# Reading a nanobody interface with a DUF985 protein

The nanobody covers a mixed surface of strands and loops, edged by a helix, on a DUF985 domain-containing protein from Parvularculaceae. Prolines and aromatic rings lie there among acidic and basic side chains. All structures and binding effects described here are computed, not measured.

Target sequence: MRQLTAEDVIAEFRLLPHPFDGWYARIETSVAHPVRYHYLIRSGEYAAWHRTGGRLVVTHIDGAPLTLTLSDGGRATRSHILHESREHSCMVEDTEWRTWESLGHWSLMIVSAERKSHFLRWSLAPDDWHPEPG

Starting nanobody: EVQLAESGGGLVEPGGSLRLSCAASGRTFSDLIMGWGRQAPGKQRELVATITSDGITRYVDSVKGRFTISRDNAKNTVYLQMNSLKPEDTAVYYCNAAYESEDDYLEFSWGQGTQVTVSS

Predicted structure:
């Protein structure tokens, strides 16, 4: 059977382009929280470094392994490789800058976002920003 | 709900310039993350540029150095200055606004689009 392409998955899940790279669609559920999204990253795409106003759980559900890179306060980074045979989900605190990228043609995740408990707004790092070296 | 109205598209020669404009209404403009996406024939819609309410900008690699996004909060308008245009920039360009809804983290609205055609 032919392997699915990123375009097949985007069409199947009716994903839309995310303003900060990648593809997403809200998952409608019977509960208001956590808010859940399908999120897809293709080869050569990456999420801009960003933070949100609430804790996230990022879960790999299909495709190639995903590298999730975190930085608390913009300091030294740590990385997780998410995939079904090892760590398949990771909790991200609202204070952590994060980015992610696929280690293959594409990776599909569910992102679960807790209700915002602080006034911290969605924050995007400039294109040339990087966490400080350790 | 956010209403978005794009303008400024047209036909231009390779190497030429265009400036797109998008007026936003329906929510406080200073709360919006504004941006531009594009969709070429036979391709999926892709991000081009974004600008946060406090002026942080992001561009896809294919347009860095050629395109500039800016905003005028007094006029509730976002702009895309496109220089050194190439045939591969041919697409419908869509204005986009992202905002935090009351119980959601981030929601998006897209405009109707404006055609940009780069050909000799």
């Amino acid at each position: 059977m032919r392997q699915l392409t990123a375009e097949d998955v985007i069409a199947e899940f009716r994903l839309l382009p995310h303003p900060f790279d990648g593809w997403y669609a809200r998952i409608e559920t019977s509960v208001a929280h956590p808010v859940r999204y399908h999120y897809l990253i293709r080869s050569g795409e990456y999420a801009a470094w960003h933070r949100t106003g609430g804790r996230l759980v990022v879960t790999h559900i299909d495709g190639a392994p995903l590298t999730l890179t975190l930085s608390d306060g913009g300091r030294a980074t740590r990385s997780h490789i998410l995939h079904e045979s090892r760590e398949h989900s990771c909790m991200v605190e609202d204070t952590e800058w994060r980015t992610w990228e696929s280690l293959g043609h594409w990776s599909l995740m569910i992102v679960s976002a807790e209700r915002k408990s602080h006034f911290l707004r969605w924050s995007l790092a400039p294109d040339d920003w990087h966490p400080e070296p350790g | 709900e956010v209403q978005l109205a794009e303008s400024g598209g047209g036909l231009v020669e390779p190497g030429g310039s265009l400036r797109l404009s998008c007026a936003a209404s329906g929510r406080t403009f200073s709360d919006l993350i504004m941006g531009w996406g594009r969709q070429a024939p036979g391709k999926q819609r892709e991000l081009v540029a974004t600008i946060t309410s406090d002026g942080i900008t992001r561009y896809v690699d294919s347009v860095k150095g050629r395109f500039t996004i800016s905003r005028d909060n007094a006029k509730n308008t976002v702009y895309l200055q496109m220089n050194s245009l190439k045939p591969e920039d041919t697409a419908v360009y869509y204005c986009n606004a992202a905002y935090e809804s009351e119980d959601d983290y981030l929601e998006f609205s897209w405009g109707q689009g404006t055609q940009v055609t780069v050909s000799s």

Numbering runs sequentially along each chain, without an antibody scheme. CDR1, CDR2 and CDR3 are the nanobody's binding loops. Each mutant is built from and compared with the incumbent, the best design so far.

## Glu100Gln

In CDR3, Glu100 forms a salt bridge with target Lys116. What happens when its charge is removed?

Prediction: Predicted affinity is higher, and this mutant becomes the incumbent. Gln100 hydrogen-bonds to target His118, and CDR1 gains contacts with target Phe119 and Leu120. These gains may outweigh losing the salt bridge and a backbone hydrogen bond to target Tyr37.

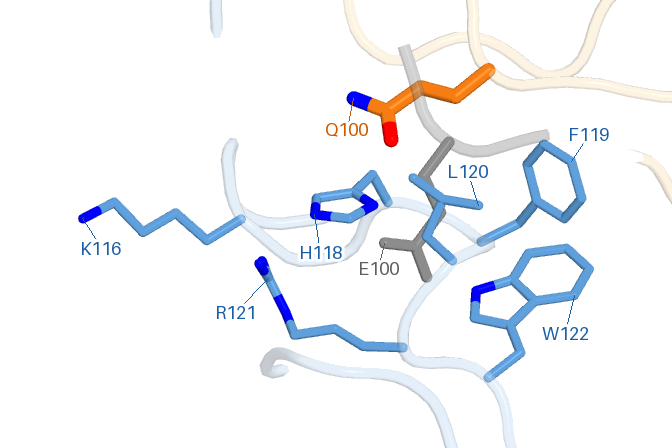
Glu100Gln near target Lys116 and His118, with the old side chain gray, the new one orange and target residues blue. In every panel, a dashed line is a polar contact in that particular model; some don't hold up in repeat predictions, and the text doesn't count them.

## Tyr105Asp

Tyr105 in CDR3 lies against target Arg26 and Val35 and hydrogen-bonds to the target backbone at Ile27 and Arg36. How does a small acid compare?

Prediction: The edit is expected to hurt. Asp105 pairs with target Lys116 instead, which probably cannot repay the loss of tyrosine's broad surface and hydrogen bonds.

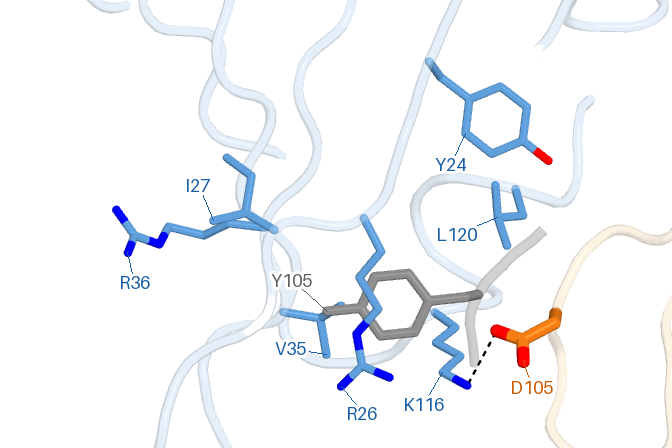
Tyr105Asp with target Arg26, Val35 and Lys116.

## Thr52Trp + Arg58Gln + Asp103Glu

In CDR2, Thr52 touches target Phe20, and Arg58 forms salt bridges with target Asp21 and Asp127. CDR3's Asp103 pairs with target Arg26. What follows from enlarging the first, neutralizing the second and lengthening the third?

Prediction: The calculation strongly disfavors the combination and finds no reliable binding arrangement. Crowding or lost charge pairing could be responsible, but no single edit can be blamed.

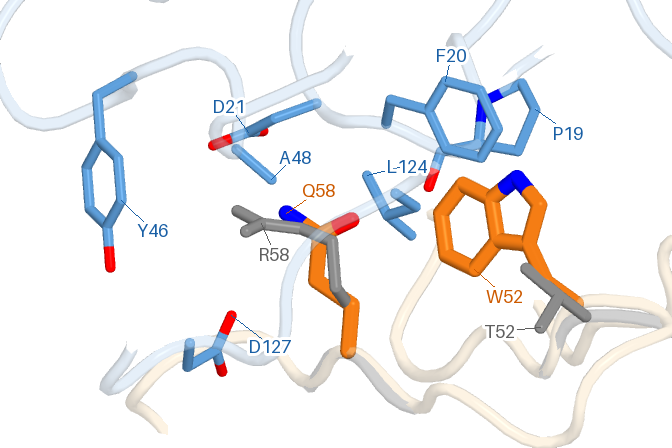
Arg58Gln and Thr52Trp laid onto the incumbent's pose, near target Phe20, Asp21 and Asp127.

## Ile56Leu

Ile56 in CDR2 rests against target Leu124 and Pro126. Does moving its side-chain branch matter?

Prediction: The swap is predicted to be severely damaging, leaving the nanobody's placement uncertain. Isoleucine branches closer to the backbone than leucine and may support the local shape, although there are no dependable new contacts to confirm this.

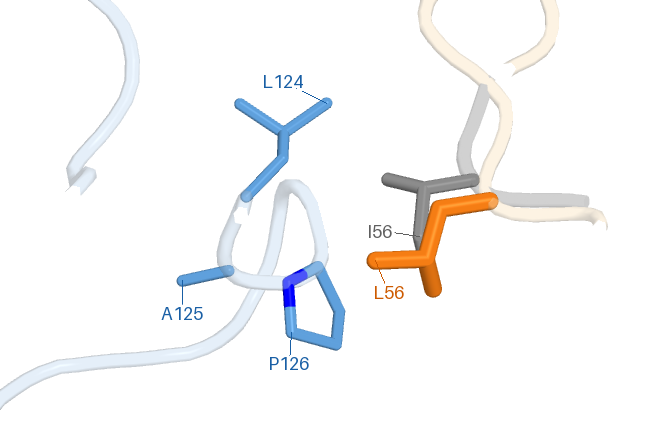
Ile56Leu beside target Leu124, Ala125 and Pro126.

## Tyr105Lys

CDR3's Tyr105 still spans target Arg26 and Val35 and bonds to the neighboring backbone. What does a flexible, positive side chain do here?

Prediction: Predicted affinity is far lower, and no convincing complex emerges. Repulsion from target Arg26 may contribute, but since both charges fare poorly, losing tyrosine's ring and hydrogen bonds is the likelier common cause.

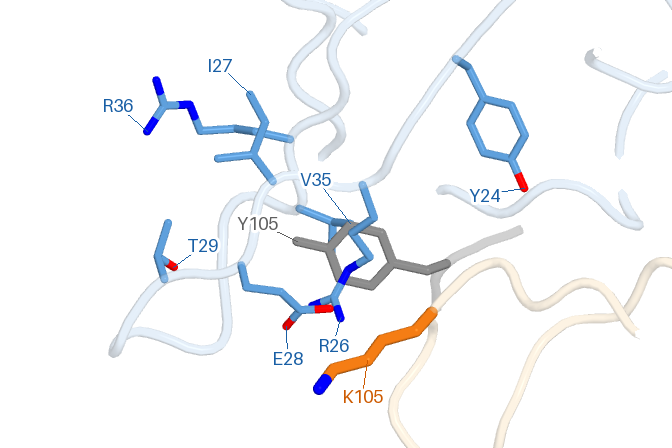
Tyr105Lys with target Arg26, Ile27, Val35 and Arg36.

## Thr50Ile

Thr50 in CDR2 touches target Pro19 and hydrogen-bonds to its backbone. What if the side chain becomes wholly nonpolar?

Prediction: The edit is predicted to be tolerated, without displacing the incumbent. Ile50 only grazes target Pro19 and Leu124, suggesting that the lost hydrogen bond contributes little overall.

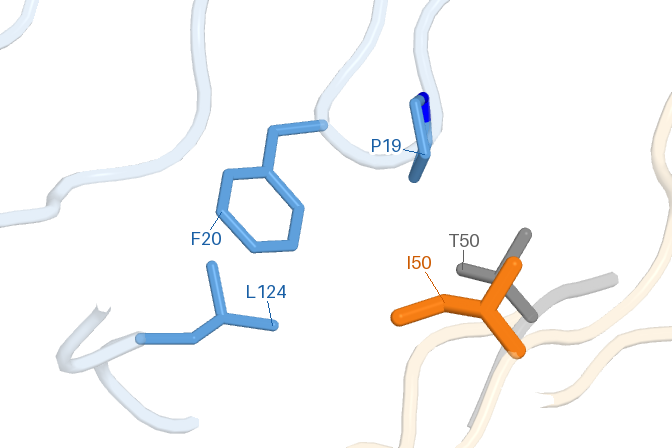
Thr50Ile near target Pro19, Phe20 and Leu124.

## Ile33Leu

CDR1's Ile33 sits against target Phe20 and Phe119. How does its isomer fare?

Prediction: The modelled interaction gets weaker. Leu33 meets target Pro19 and Trp122 instead, so shape seems to matter beyond hydrophobicity alone.

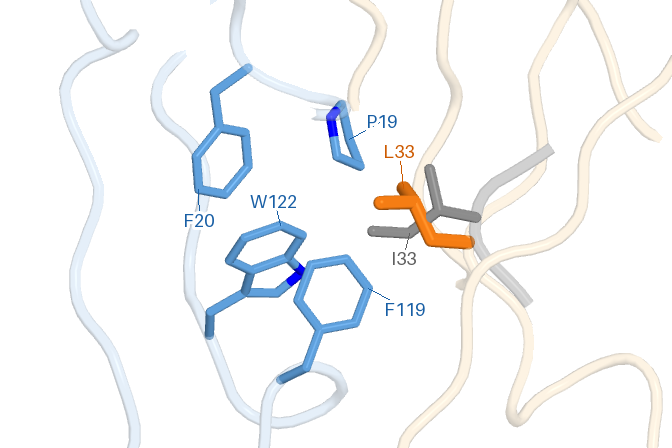
Ile33Leu among target Pro19, Phe20, Phe119 and Trp122.

## Phe108Gln

Phe108 in CDR3 contacts target Leu16, Pro19 and Tyr24. What comes of exchanging its ring for an amide?

Prediction: The calculation favors this mutant, making it the incumbent. Gln108 hydrogen-bonds to the backbone of target Pro17. Binder Tyr105 and Leu106 gain contact with target Tyr37, and Leu106 recovers its backbone hydrogen bond there. Removing the ring may let the loop settle more closely.

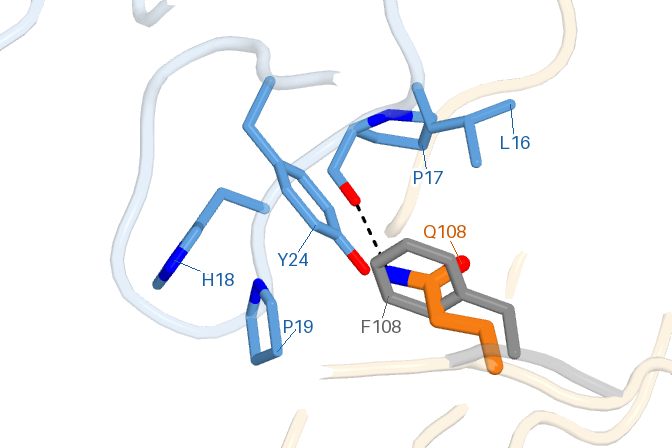
Phe108Gln with target Leu16, Pro17, Pro19 and Tyr24.

## Thr50Ile + Arg58Ser + Asp104Thr

In CDR2, Thr50 bonds to target Pro19 and Arg58 pairs with target Asp21. CDR3's Asp104 touches target His33 and Lys116. How does removing both charges alongside the isoleucine swap play out?

Prediction: The combination is expected to hurt. The nanobody shifts, with Ile50 against target Pro19 and Phe20, while Ser58 and Thr104 make only glancing contacts. Thr50Ile was tolerated earlier, so suspicion falls on the other edits and the lost salt bridges.

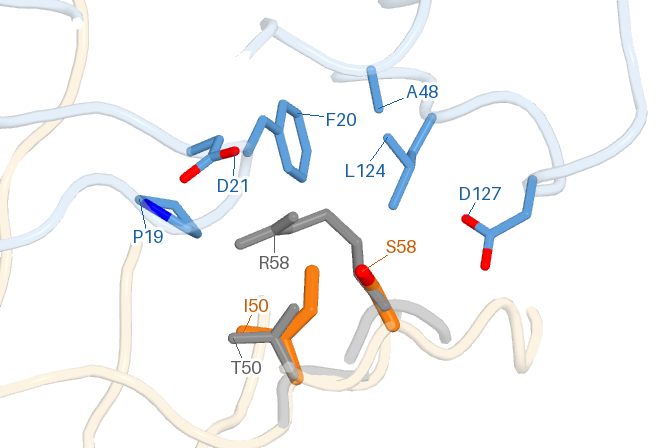
Arg58Ser and Thr50Ile near target Pro19, Phe20, Asp21 and Asp127.

## Gln108Pro

Gln108 in CDR3 hydrogen-bonds to the backbone of target Pro17. What is the effect of a rigid proline?

Prediction: Predicted affinity is about the same, and Gln108 stays. In a shifted complex, Pro108 brushes target Leu16 and Tyr24, while binder Gln100 gains a bond to target Trp122. Glutamine's hydrogen bond at position 108 therefore appears dispensable.

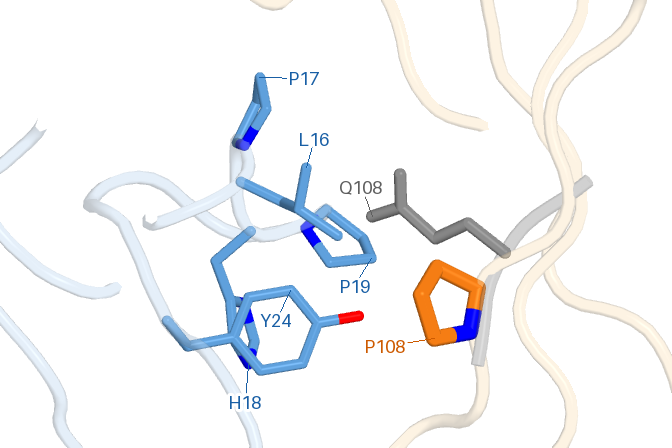
Gln108Pro beside target Leu16, Pro17 and Tyr24.

## Ser53Lys + Ile56Leu + Gln108Lys

In CDR2, Ser53 has no lasting target contact, while Ile56 meets target Leu124 and Pro126. CDR3's Gln108 bonds to target Pro17. What happens when two lysines accompany the leucine swap?

Prediction: This mutant is strongly disfavored by the calculation and cannot be placed reliably. Ile56Leu alone behaved similarly and may suffice as an explanation, leaving the lysines' effects unknown.

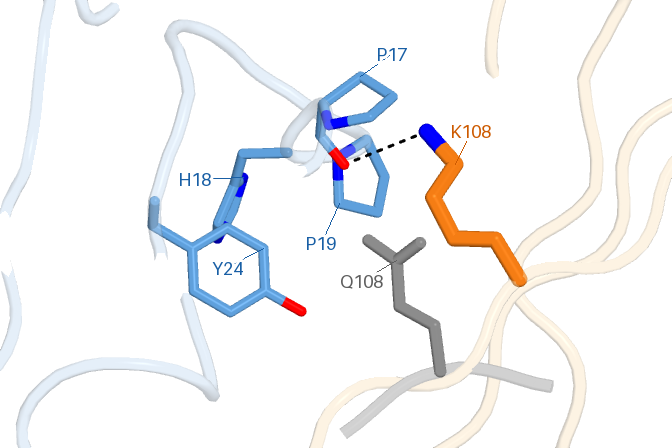
Gln108Lys near target Pro17, His18, Pro19 and Tyr24.

## Thr52Gln

Binder Thr52 in CDR2 now touches target Leu124. Does a longer polar side chain change matters?

Prediction: The modelled interaction is essentially as strong, so the incumbent stands. Gln52 reaches target Phe20 while binder Ile33 loses target Phe119, apparently an even trade overall.

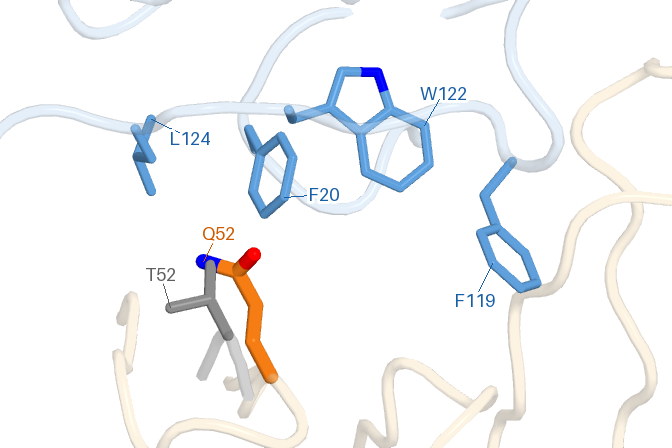
Thr52Gln with target Phe20, Phe119 and Leu124.

## Gln100Thr + Leu106Val + Glu107Val

Within CDR3, Gln100 touches target Ser117 and His118, Leu106 nestles among target His18, Pro19, Tyr24 and Tyr37, and Glu107 pairs with target Arg26. How do shorter, branched residues compare?

Prediction: Predicted affinity is much lower. Thr100 bonds to target Leu120, Val106 loses the backbone hydrogen bond to target Tyr24, and Val107 finds no regular partner. Target Arg26 loses its salt bridges to both binder positions 103 and 107, a plausible cost, though the edits cannot be separated.

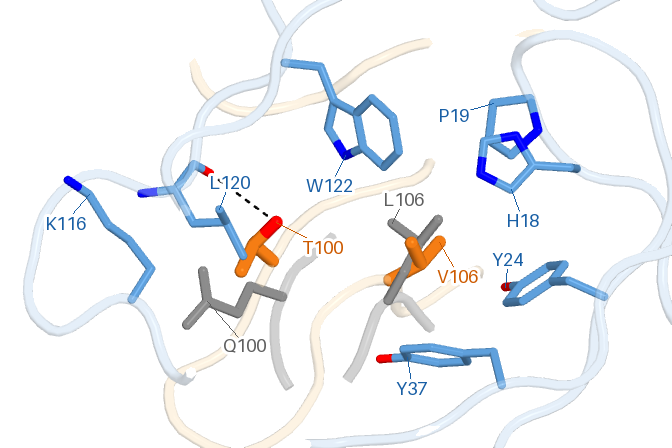
Leu106Val and Gln100Thr with target Tyr24, Tyr37, Leu120 and Trp122.

## Leu32Ile + Ser101Leu + Asp104Pro

Neither CDR1's Leu32 nor CDR3's Ser101 consistently touches the target. Asp104 in CDR3 hydrogen-bonds to target His33 and contacts target Lys116. What do these nonpolar replacements bring?

Prediction: Together they are predicted to be advantageous, and all enter the incumbent. The nanobody shifts, seating Pro104 against target Thr52, Gly54, Leu56, Ala113 and Lys116. Leu101 skims target Lys116, Ile32 remains out of steady contact, and binder Asp31 gains a salt bridge with target Arg121. Proline may fill this patch while stiffening the loop, but its contribution is not isolated.

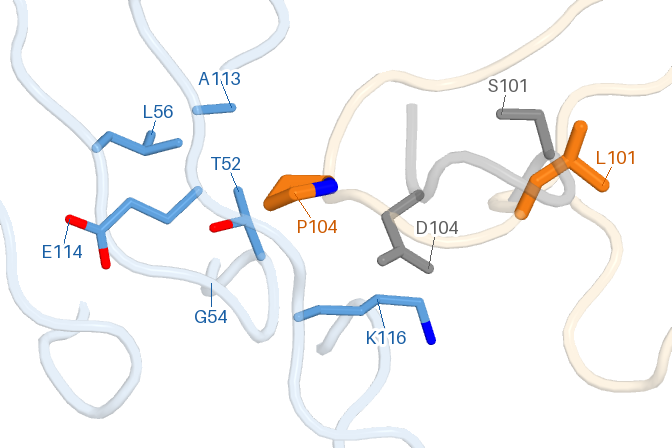
Asp104Pro and Ser101Leu near target Thr52, Leu56, Ala113 and Lys116, with the old binder laid onto the new pose.

## Gln100Glu + Glu102Asp + Pro104Gly

In CDR3, Gln100 now bonds to the backbone of target Thr52, Glu102 pairs with target Arg115 and shares a backbone hydrogen bond with target Lys116, and Pro104 covers the patch around target Leu56. What follows from adding a charge, shortening an acid and removing the ring?

Prediction: The modelled interaction weakens. Glu100 forms salt bridges with target Lys116 and Arg121, but Asp102 holds target Arg115 only by a backbone hydrogen bond, and Gly104 makes scant contact. Lost packing and a looser loop may outweigh the new charge pairs.

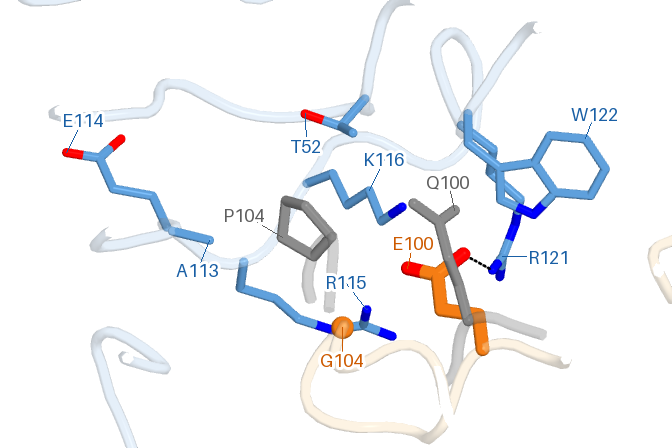
Gln100Glu and Pro104Gly with target Thr52, Lys116 and Arg121.

## Leu101Ser + Glu102Asp + Pro104Gly

CDR3's Leu101 lightly touches target Lys116, Glu102 pairs with target Arg115, and Pro104 meets the target's Leu56 patch. What if the same aspartate and glycine accompany a return to serine?

Prediction: This set is expected to hurt as well. Ser101 and Asp102 lack persistent contacts, and Gly104 only brushes target Val35 and Tyr37. The two edits shared with the previous mutant are the likely culprits, singly or together.

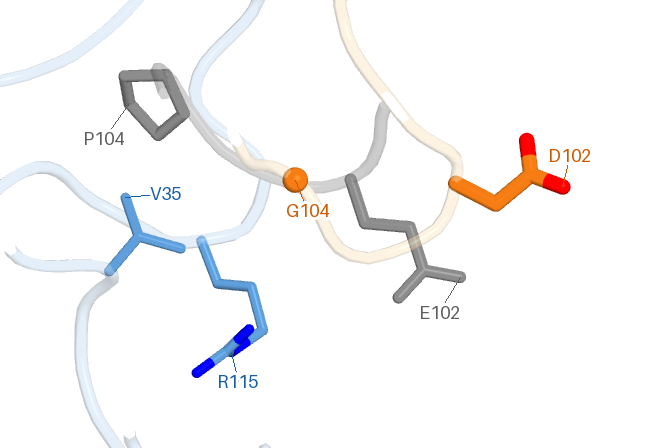
Pro104Gly and Glu102Asp near target Val35 and Arg115, with the old binder laid onto the new pose.

## Arg58Lys

Arg58 in CDR2 bridges target Asp21 and Asp127 and touches target Ala48. How does a different positive side chain perform?

Prediction: Predicted affinity is about level, and the incumbent remains. Lys58 keeps the salt bridge to target Asp21 and leans against target Phe20, suggesting that charge matters more than arginine's particular shape.

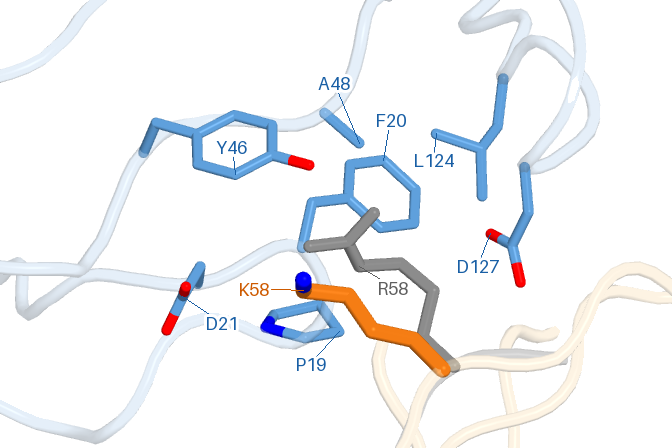
Arg58Lys with target Phe20, Asp21 and Asp127.

## The resulting design

The best design carries Leu32Ile + Glu100Gln + Ser101Leu + Asp104Pro + Phe108Gln. Its predicted affinity is far higher than the starting nanobody's, and its interface is modelled with confidence.

Final sequence: EVQLAESGGGLVEPGGSLRLSCAASGRTFSDIIMGWGRQAPGKQRELVATITSDGITRYVDSVKGRFTISRDNAKNTVYLQMNSLKPEDTAVYYCNAAYQLEDPYLEQSWGQGTQVTVSS

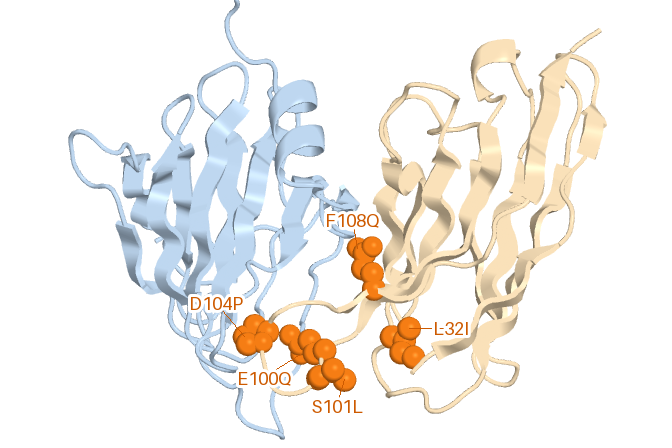
The final complex, with the target pale blue, the binder pale orange and side chains that differ from the start as orange spheres.

## What this target wants

The predictions favor a closely fitted CDR3: tyrosine at 105 against target Arg26 and Val35, neutral glutamine at 100, and glutamine or proline over phenylalanine at 108. Less directly, combined edits support Pro104 on the target's Leu56 patch, Leu106 against target Tyr24, and glutamates at 102 and 107 facing target Arg115 and Arg26.

In the other loops, the calculation prefers isoleucine at 33 beside target Phe20 and at 56 beside target Leu124 and Pro126, and appears to favor a positive residue at 58 facing target Asp21. Binder positions 50 and 52 tolerate isoleucine and glutamine, respectively.

The predictions argue against a charge at 105, leucine at 33 or 56, and combinations that trim CDR3's contacting side chains. On this surface, a new salt bridge does not necessarily make up for a lost fit.